A lone tryptophan sits on a helix of the target, an archaeal UPF0147 family protein, among small polar side chains and near several acidic ones. The binder designed for this surface was a helical miniprotein of 74 residues.

Target sequence: MENNGTSLKDIIELLSQIEEDYTVPKNVRIKVKNVTTYLEENSQSIGVRVDKSLQELDEVADDPNVPSYIRTQIWNVVSLLESMSE

Starting binder: SEEEAARALAEERAKIYEMLERYQKLVEAGRMDEQILKDLIEAVKNDKNTEEFEKAFKIFLKKRRARRERRRQQ

Co-folded model of the target and the binder:
Amino acid sequence: MENNGTSLKDIIELLSQIEEDYTVPKNVRIKVKNVTTYLEENSQSIGVRVDKSLQELDEVADDPNVPSYIRTQIWNVVSLLESMSE
Amino acid sequence: SEEEAARALAEERAKIYEMLERYQKLVEAGRMDEQILKDLIEAVKNDKNTEEFEKAFKIFLKKRRARRERRRQQ
Repeated sequence: MENNGTSLKDIIELLSQIEEDYTVPKNVRIKVKNVTTYLEENSQSIGVRVDKSLQELDEVADDPNVPSYIRTQIWNVVSLLESMSE
Repeated sequence: SEEEAARALAEERAKIYEMLERYQKLVEAGRMDEQILKDLIEAVKNDKNTEEFEKAFKIFLKKRRARRERRRQQ
């Protein structure tokens, strides 16, 4: 049964919501934009794009300036990225 | 307000449970070690402000990254 419904489009939309939230510190919004850039790099395999994204998101999660509600949103994105790989 | 803070915490916890459901499916598919998920679930059970989950999740992510890097080197 081929029913893996999570798409990069859905993940990028979630990231855009974080980028547009000006209560989020600028350094965090820049890192989130980097993740979107990695995911949109169509010349790279999905595995490479996901790996780069997860590495950047680890940096966001370790950042002491990240508010709790943003950290949870980041964790949500991480879980979605991990569920995408077969 | 106390009501606003309580609602925000409830929403945060609901998102965490959605994440755990996704990880549960990975365990059922044989793509994740069951013990790691058990550790995450235990961390959230007694955690009123998500602090214990946060600590456990950082360790979990570090372990998964290390495993992916080892696989690439082989």

All structures and effects described here are computed predictions, unverified by experiment. Each mutant was built on and compared with the reference, the best design up to that point.

The first mutant combined p.Ile16Met and p.Tyr23Ala in the binder's first helix. Ile16 grazed target Thr72, while Tyr23 lay against target Ser79 and hydrogen-bonded to Glu82. The predicted effect was to weaken binding, so the starting design remained the reference. The mutant could not be placed reliably, but alanine lacks both the ring and the hydroxyl of tyrosine, a plausible cost.

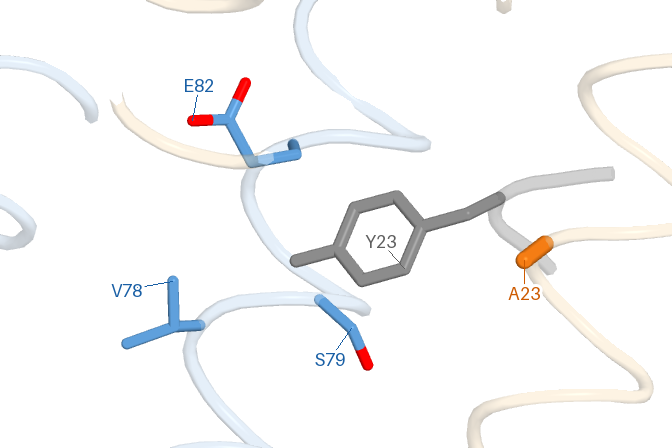
The p.Tyr23Ala site, with the old side chain gray, the new one orange, and target Val78, Ser79 and Glu82 blue. The close-ups each come from a single predicted structure, whose polar contacts are dashed; only those that persist from model to model count as bonds in the text.

Next, p.Arg22Gln in helix 1 was paired with p.Phe53Leu in helix 3. Arg22 hydrogen-bonded to the target's Asn76 and Ser79 and touched its Leu80, and Phe53 rested on target Trp75. The bottom line was far poorer predicted binding, and neither replacement was kept. No dependable arrangement of the complex emerged. Glutamine may be too short to bridge arginine's partners, although this pair could not separate the two effects.

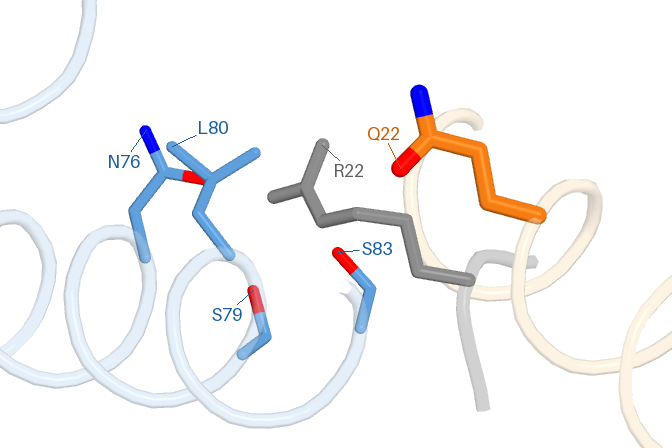
The p.Arg22Gln site, laid onto the earlier design's pose, with target Asn76, Ser79, Leu80 and Ser83.

The replacements p.Ala8Glu and p.Glu12Met lay early in helix 1. Ala8 had no lasting partner, and Glu12 hydrogen-bonded to target Ser68 and Thr72. Following these changes, the target was expected to be bound better, and the mutant became the reference. Glu8 leaned on target Tyr69, and Met12 covered target Ser68, Tyr69 and Thr72, though binder Arg31 lost a hydrogen bond to the target backbone. Nonpolar packing may suit this patch better than a carboxylate that must shed water to bind.

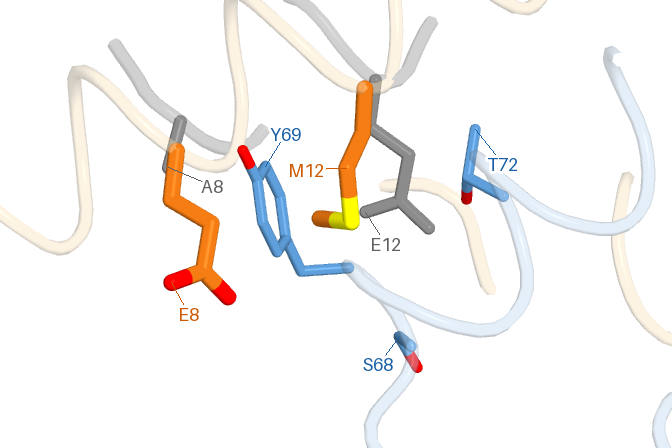
The p.Glu12Met and p.Ala8Glu sites with target Ser68, Tyr69 and Thr72.

Another mutant carried p.Arg31Ala and p.Glu54Phe. The loop residue Arg31 hydrogen-bonded to the backbone of target Glu86. Glu54, in helix 3, hydrogen-bonded to the target's Ser68, formed a salt bridge with its Arg71 and touched its Trp75. Introducing the pair sharply decreased predicted affinity, and it was dropped. The binding geometry was uncertain, but neither new side chain could supply the old polar bonds.

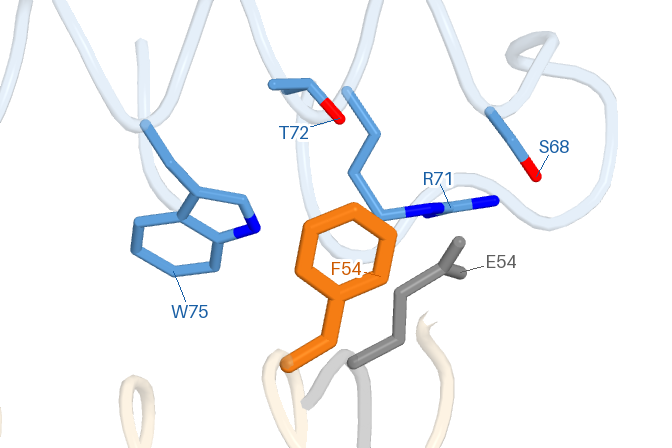
The p.Glu54Phe site with target Ser68, Arg71, Thr72 and Trp75.

Three helix 3 replacements came together in p.Phe53Leu, p.Phe57Met and p.Lys58Ser. All three original residues touched target Trp75, and Lys58 also sat near the like charge of target Arg71. Against the reference, the computed outcome was a large gain, and all three were carried forward. Leu53 and Ser58 made no persistent contact, while Met57 stayed on the tryptophan. Binder Met12 left target Ser68 and Tyr69 to join Ile16 on that ring, and binder Leu26 reached target Glu82. Reduced bulk and relief of charge repulsion probably let the helices settle around the tryptophan. Since leucine at 53 was acceptable here, suspicion for the earlier loss fell on p.Arg22Gln.

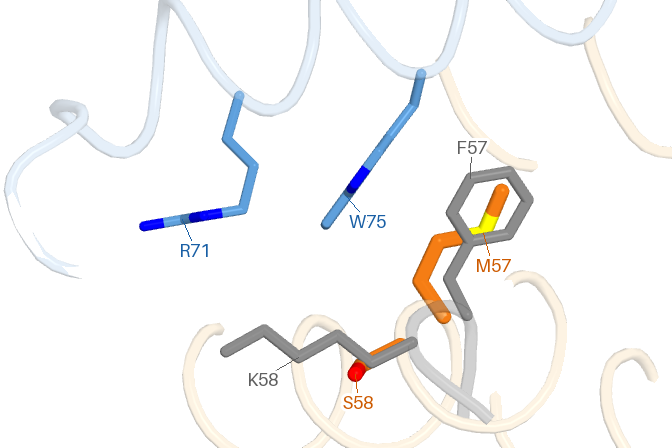
The p.Lys58Ser and p.Phe57Met sites with target Arg71 and Trp75.

The next set comprised p.Arg31Leu, p.Glu54Leu and p.Arg64Tyr. Arg31 now only brushed target Ser83 and Glu86, Glu54 retained its partners, and Arg64 in helix 3 paired with target Glu82. This set impaired modelled binding and was set aside. Leu31 had no regular partner, Leu54 kept only the packing against target Trp75, and Tyr64 offered target Glu82 a hydrogen bond in place of a salt bridge. The lost charge pairs were a likely cause.

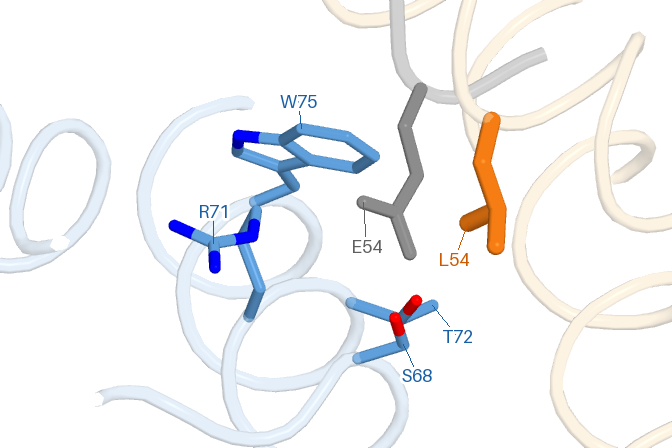
The p.Glu54Leu site with target Ser68, Arg71, Thr72 and Trp75.

Also in helix 3 were p.Met57Arg and p.Arg65His. Met57 lay on target Trp75, while Arg65 touched target Asp58 and formed a salt bridge with Asp62. What the pair did to predicted binding was weaken it greatly, so the reference stood. With no trustworthy complex to inspect, one inference was that arginine at 57 put an unwelcome charge into the nonpolar cluster around the tryptophan.

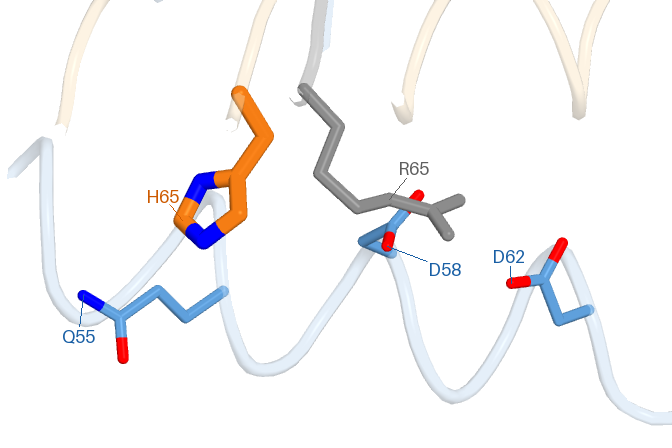
The p.Arg65His site with target Gln55, Asp58 and Asp62.

In helix 1, p.Met12Glu accompanied p.Arg22Lys. Met12 touched target Trp75, and Arg22 still bridged target Asn76 and Ser79. The verdict was much poorer computed binding, and both were discarded. Glu12 moved to target Tyr69, Lys22 kept only a contact with target Leu80, and binder Glu54 lost its salt bridge. Lysine preserved the charge without the hydrogen bonds, suggesting that arginine's branched tip mattered, though thinner packing on the tryptophan may also have contributed.

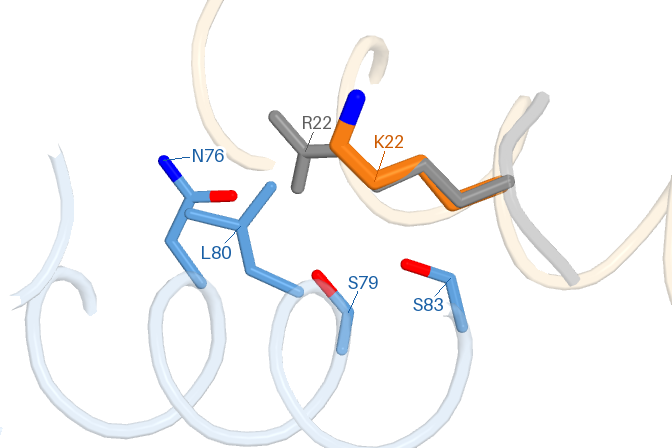
The p.Arg22Lys site with target Asn76, Ser79, Leu80 and Ser83.

The single replacement p.Arg67Glu reversed the charge of a helix 3 residue with no stable target contact. After it, the target was predicted to be bound better, making this the new reference. Glu67 also stayed off the target, while neighboring Arg68 gained packing against target Glu82 and binder Tyr23 lost its hydrogen bond there. These shifts did not clearly explain the gain.

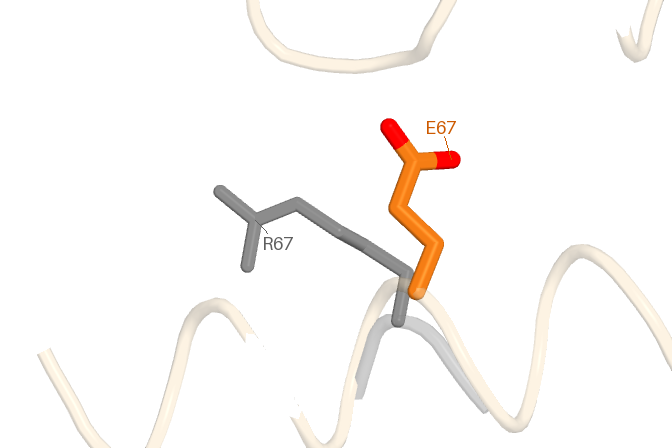
The p.Arg67Glu site, with no target residue close enough to be drawn.

Then came p.Ile16Val and p.Leu26Gln in helix 1, where Ile16 rested on target Trp75 and Leu26 on target Glu82. Introducing them decreased expected affinity, and they were not retained. Val16 still reached the tryptophan, but Gln26 only skimmed target Glu82 and Ser83, and binder Arg31 lost its bond to the target backbone. Looser packing was a plausible reason.

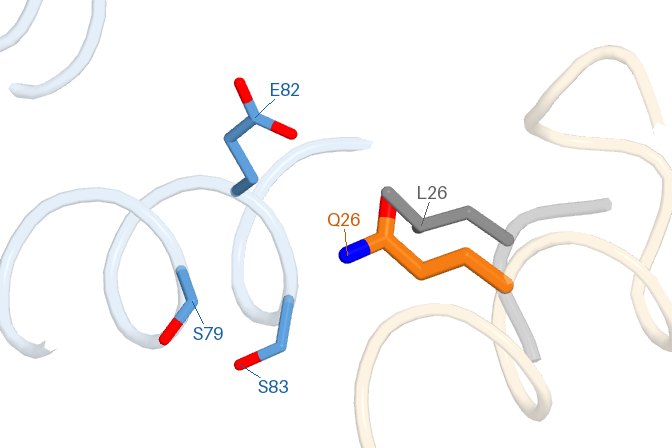
The p.Leu26Gln site with target Ser79, Glu82 and Ser83.

The same helix received p.Arg22Pro, p.Tyr23His and p.Lys25Arg. Arg22 held target Asn76 and Ser79, Tyr23 lay across target Ser79 and Glu82, and Lys25 had no consistent partner. The modelled outcome was a large loss relative to the reference, which stayed in place. Pro22 hardly met the target, His23 kept only target Ser79, and Arg25 remained unengaged. Proline removed arginine's hydrogen bonds and may also have distorted the helix.

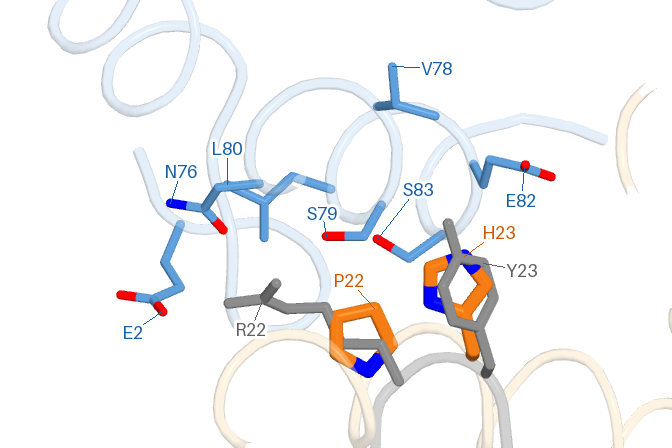
The p.Arg22Pro and p.Tyr23His sites with target Glu2, Asn76, Val78, Ser79, Leu80, Glu82 and Ser83.

A further mutant joined p.Leu26Arg to p.Arg68Gln. Leu26 touched target Glu82, while Arg68 in helix 3 lay on the target's Leu54 and formed salt bridges with its Asp58 and Glu82. The pair did not appreciably move predicted binding and was not adopted. Arg26 hydrogen-bonded to the backbone of target Glu82 and Ser85, and Gln68 to target Glu82. New hydrogen bonds may have offset the lost salt bridges.

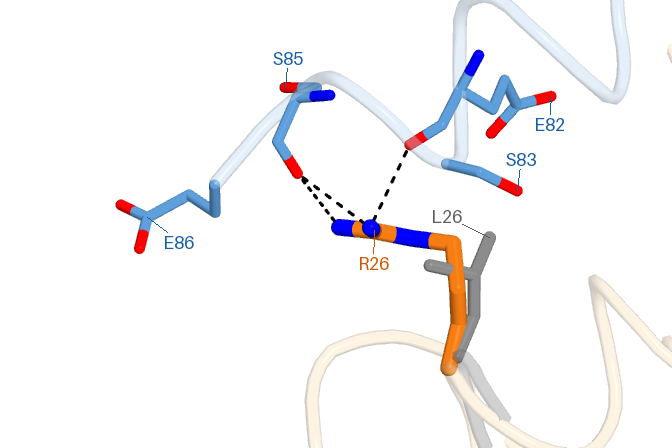
The p.Leu26Arg site with target Glu82, Ser83, Ser85 and Glu86.

The replacements p.Arg65Asn and p.Arg68Lys both faced acidic residues, with Arg65 pairing with target Asp58 and Asp62, and Arg68 with target Asp58 and Glu82. Their computed effect was to leave binding about as it was, and the reference was unchanged. Asn65 hydrogen-bonded to target Asp58, and Lys68 kept the bridge to target Glu82. The missing salt bridges were apparently worth little, as is common when water competes for them.

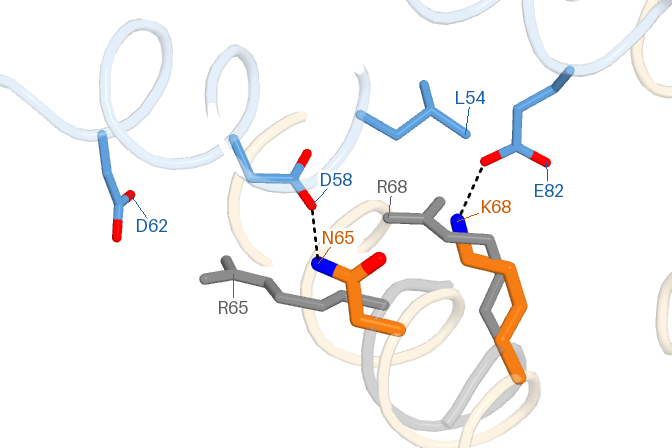
The p.Arg68Lys and p.Arg65Asn sites with target Leu54, Asp58, Asp62 and Glu82.

On its own, p.Arg65Pro altered the same partner of target Asp58 and Asp62. The result was poorer predicted binding, and the mutant was dropped. Pro65 only grazed target Asp58, while binder Lys62 took up the bridge to target Asp62. Because asparagine had been tolerated at this position, backbone strain was a likelier cause than lost charge, since proline cannot donate a helical hydrogen bond.

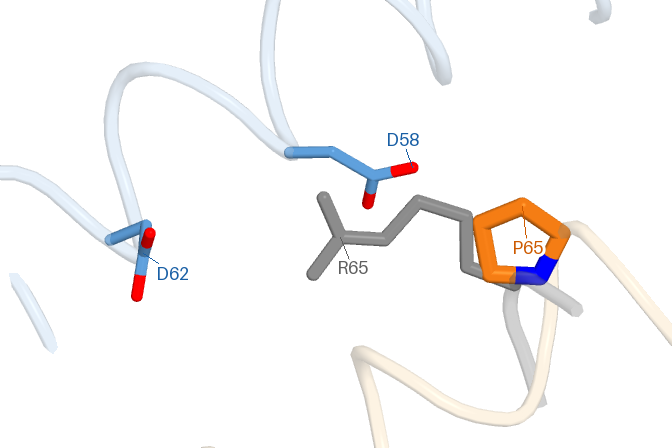
The p.Arg65Pro site with target Asp58 and Asp62.

The replacement p.Glu54Phe then returned alone, at the residue bonded to target Ser68 and Arg71. Following it, the target was expected to be bound worse, so glutamate stayed. Phe54 lay against target Arg71 and Trp75 but made neither polar bond. Aromatic packing seemed unable to make up for them, in line with the earlier mutants at this position.

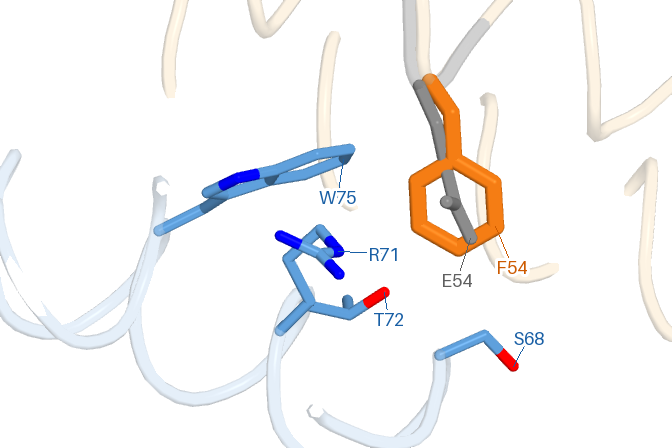
The p.Glu54Phe site with target Ser68, Arg71, Thr72 and Trp75.

Another helix 1 mutant combined p.Met12Tyr, p.Met19Ser and p.Arg22Met. Met12 touched target Trp75, Met19 spanned target Trp75, Asn76 and Ser79, and Arg22 hydrogen-bonded to the latter two. Introducing the trio lowered modelled affinity, and none was kept. Tyr12 spread over target Ser68, Thr72 and Trp75, but Ser19 and Met22 made only glancing contacts. Losses at the center of the site probably outweighed anything tyrosine added.

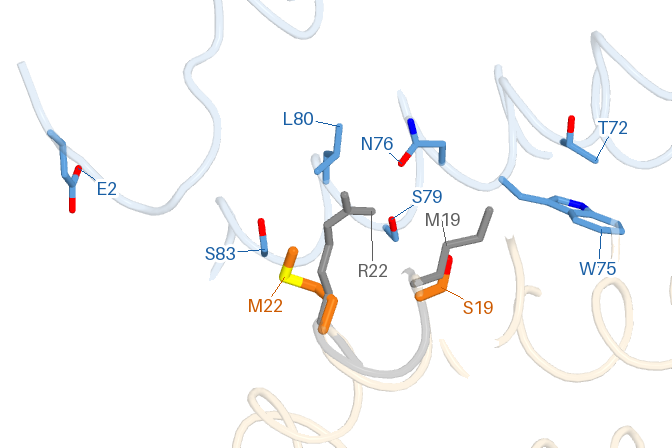
The p.Arg22Met and p.Met19Ser sites with target Glu2, Thr72, Trp75, Asn76, Ser79, Leu80 and Ser83.

The pair p.Asp47Ala and p.Arg65Ala changed a loop residue with no steady partner and the arginine facing target Asp58 and Asp62. Compared with the reference, the predicted outcome was a gain, and both were kept. Ala47 stayed off the target, Ala65 brushed target Asp58, and binder Lys62 again paired with target Asp62. These contacts resembled those of the proline mutant, so alanine's preference for helices may explain the difference, although the loop replacement could also be responsible.

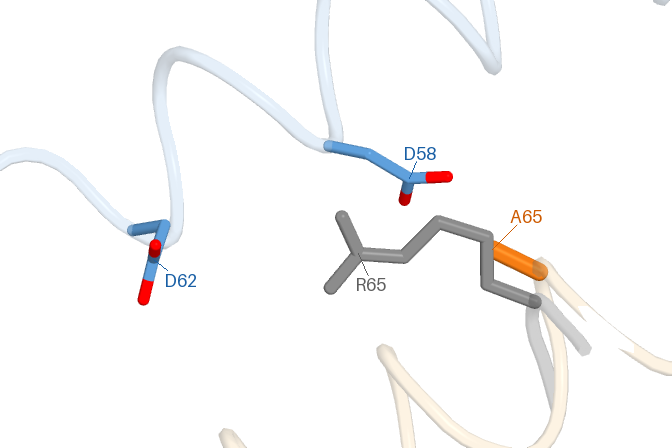
The p.Arg65Ala site with target Asp58 and Asp62.

That mutant was the best overall and was predicted to bind far better than the start. It carried p.Ala8Glu, p.Glu12Met, p.Asp47Ala, p.Phe53Leu, p.Phe57Met, p.Lys58Ser, p.Arg65Ala and p.Arg67Glu.

Final binder: SEEEAARELAEMRAKIYEMLERYQKLVEAGRMDEQILKDLIEAVKNAKNTEELEKAMSIFLKKRAAERERRRQQ

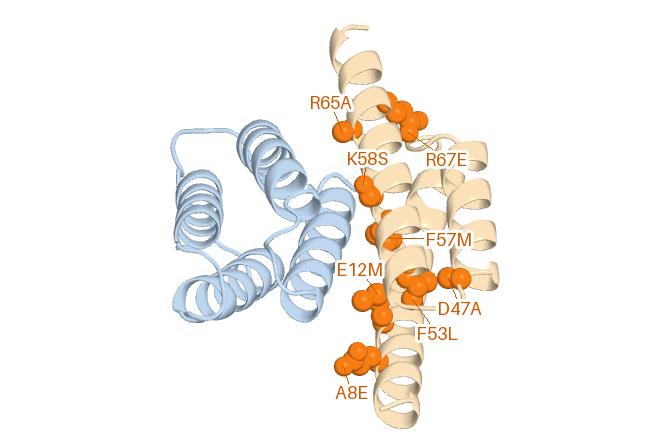
The whole final complex, with the target pale blue, the binder pale orange and side chains that differ from the start as orange spheres.

For this target, the predictions favored surrounding its Trp75 with nonpolar, nonaromatic side chains, namely binder Met12, Ile16, Met19 and Met57. Beside that cluster they favored specific polar partners: arginine at binder position 22 for target Asn76 and Ser79, and glutamate at 54 for target Ser68 and Arg71. Target Glu82 was served by packing from binder Tyr23 and Leu26 and by positive charge from Arg64 and Arg68, although positions 26 and 68 allowed some variation. Binder position 65 needed no salt bridge, and glutamate was preferred to arginine at 67. The same predictions argued against crowding the tryptophan with aromatic rings, placing positive charge at binder positions 57 or 58, trading the polar bonds at 22 and 54 for packing alone, and putting proline in either contacting helix.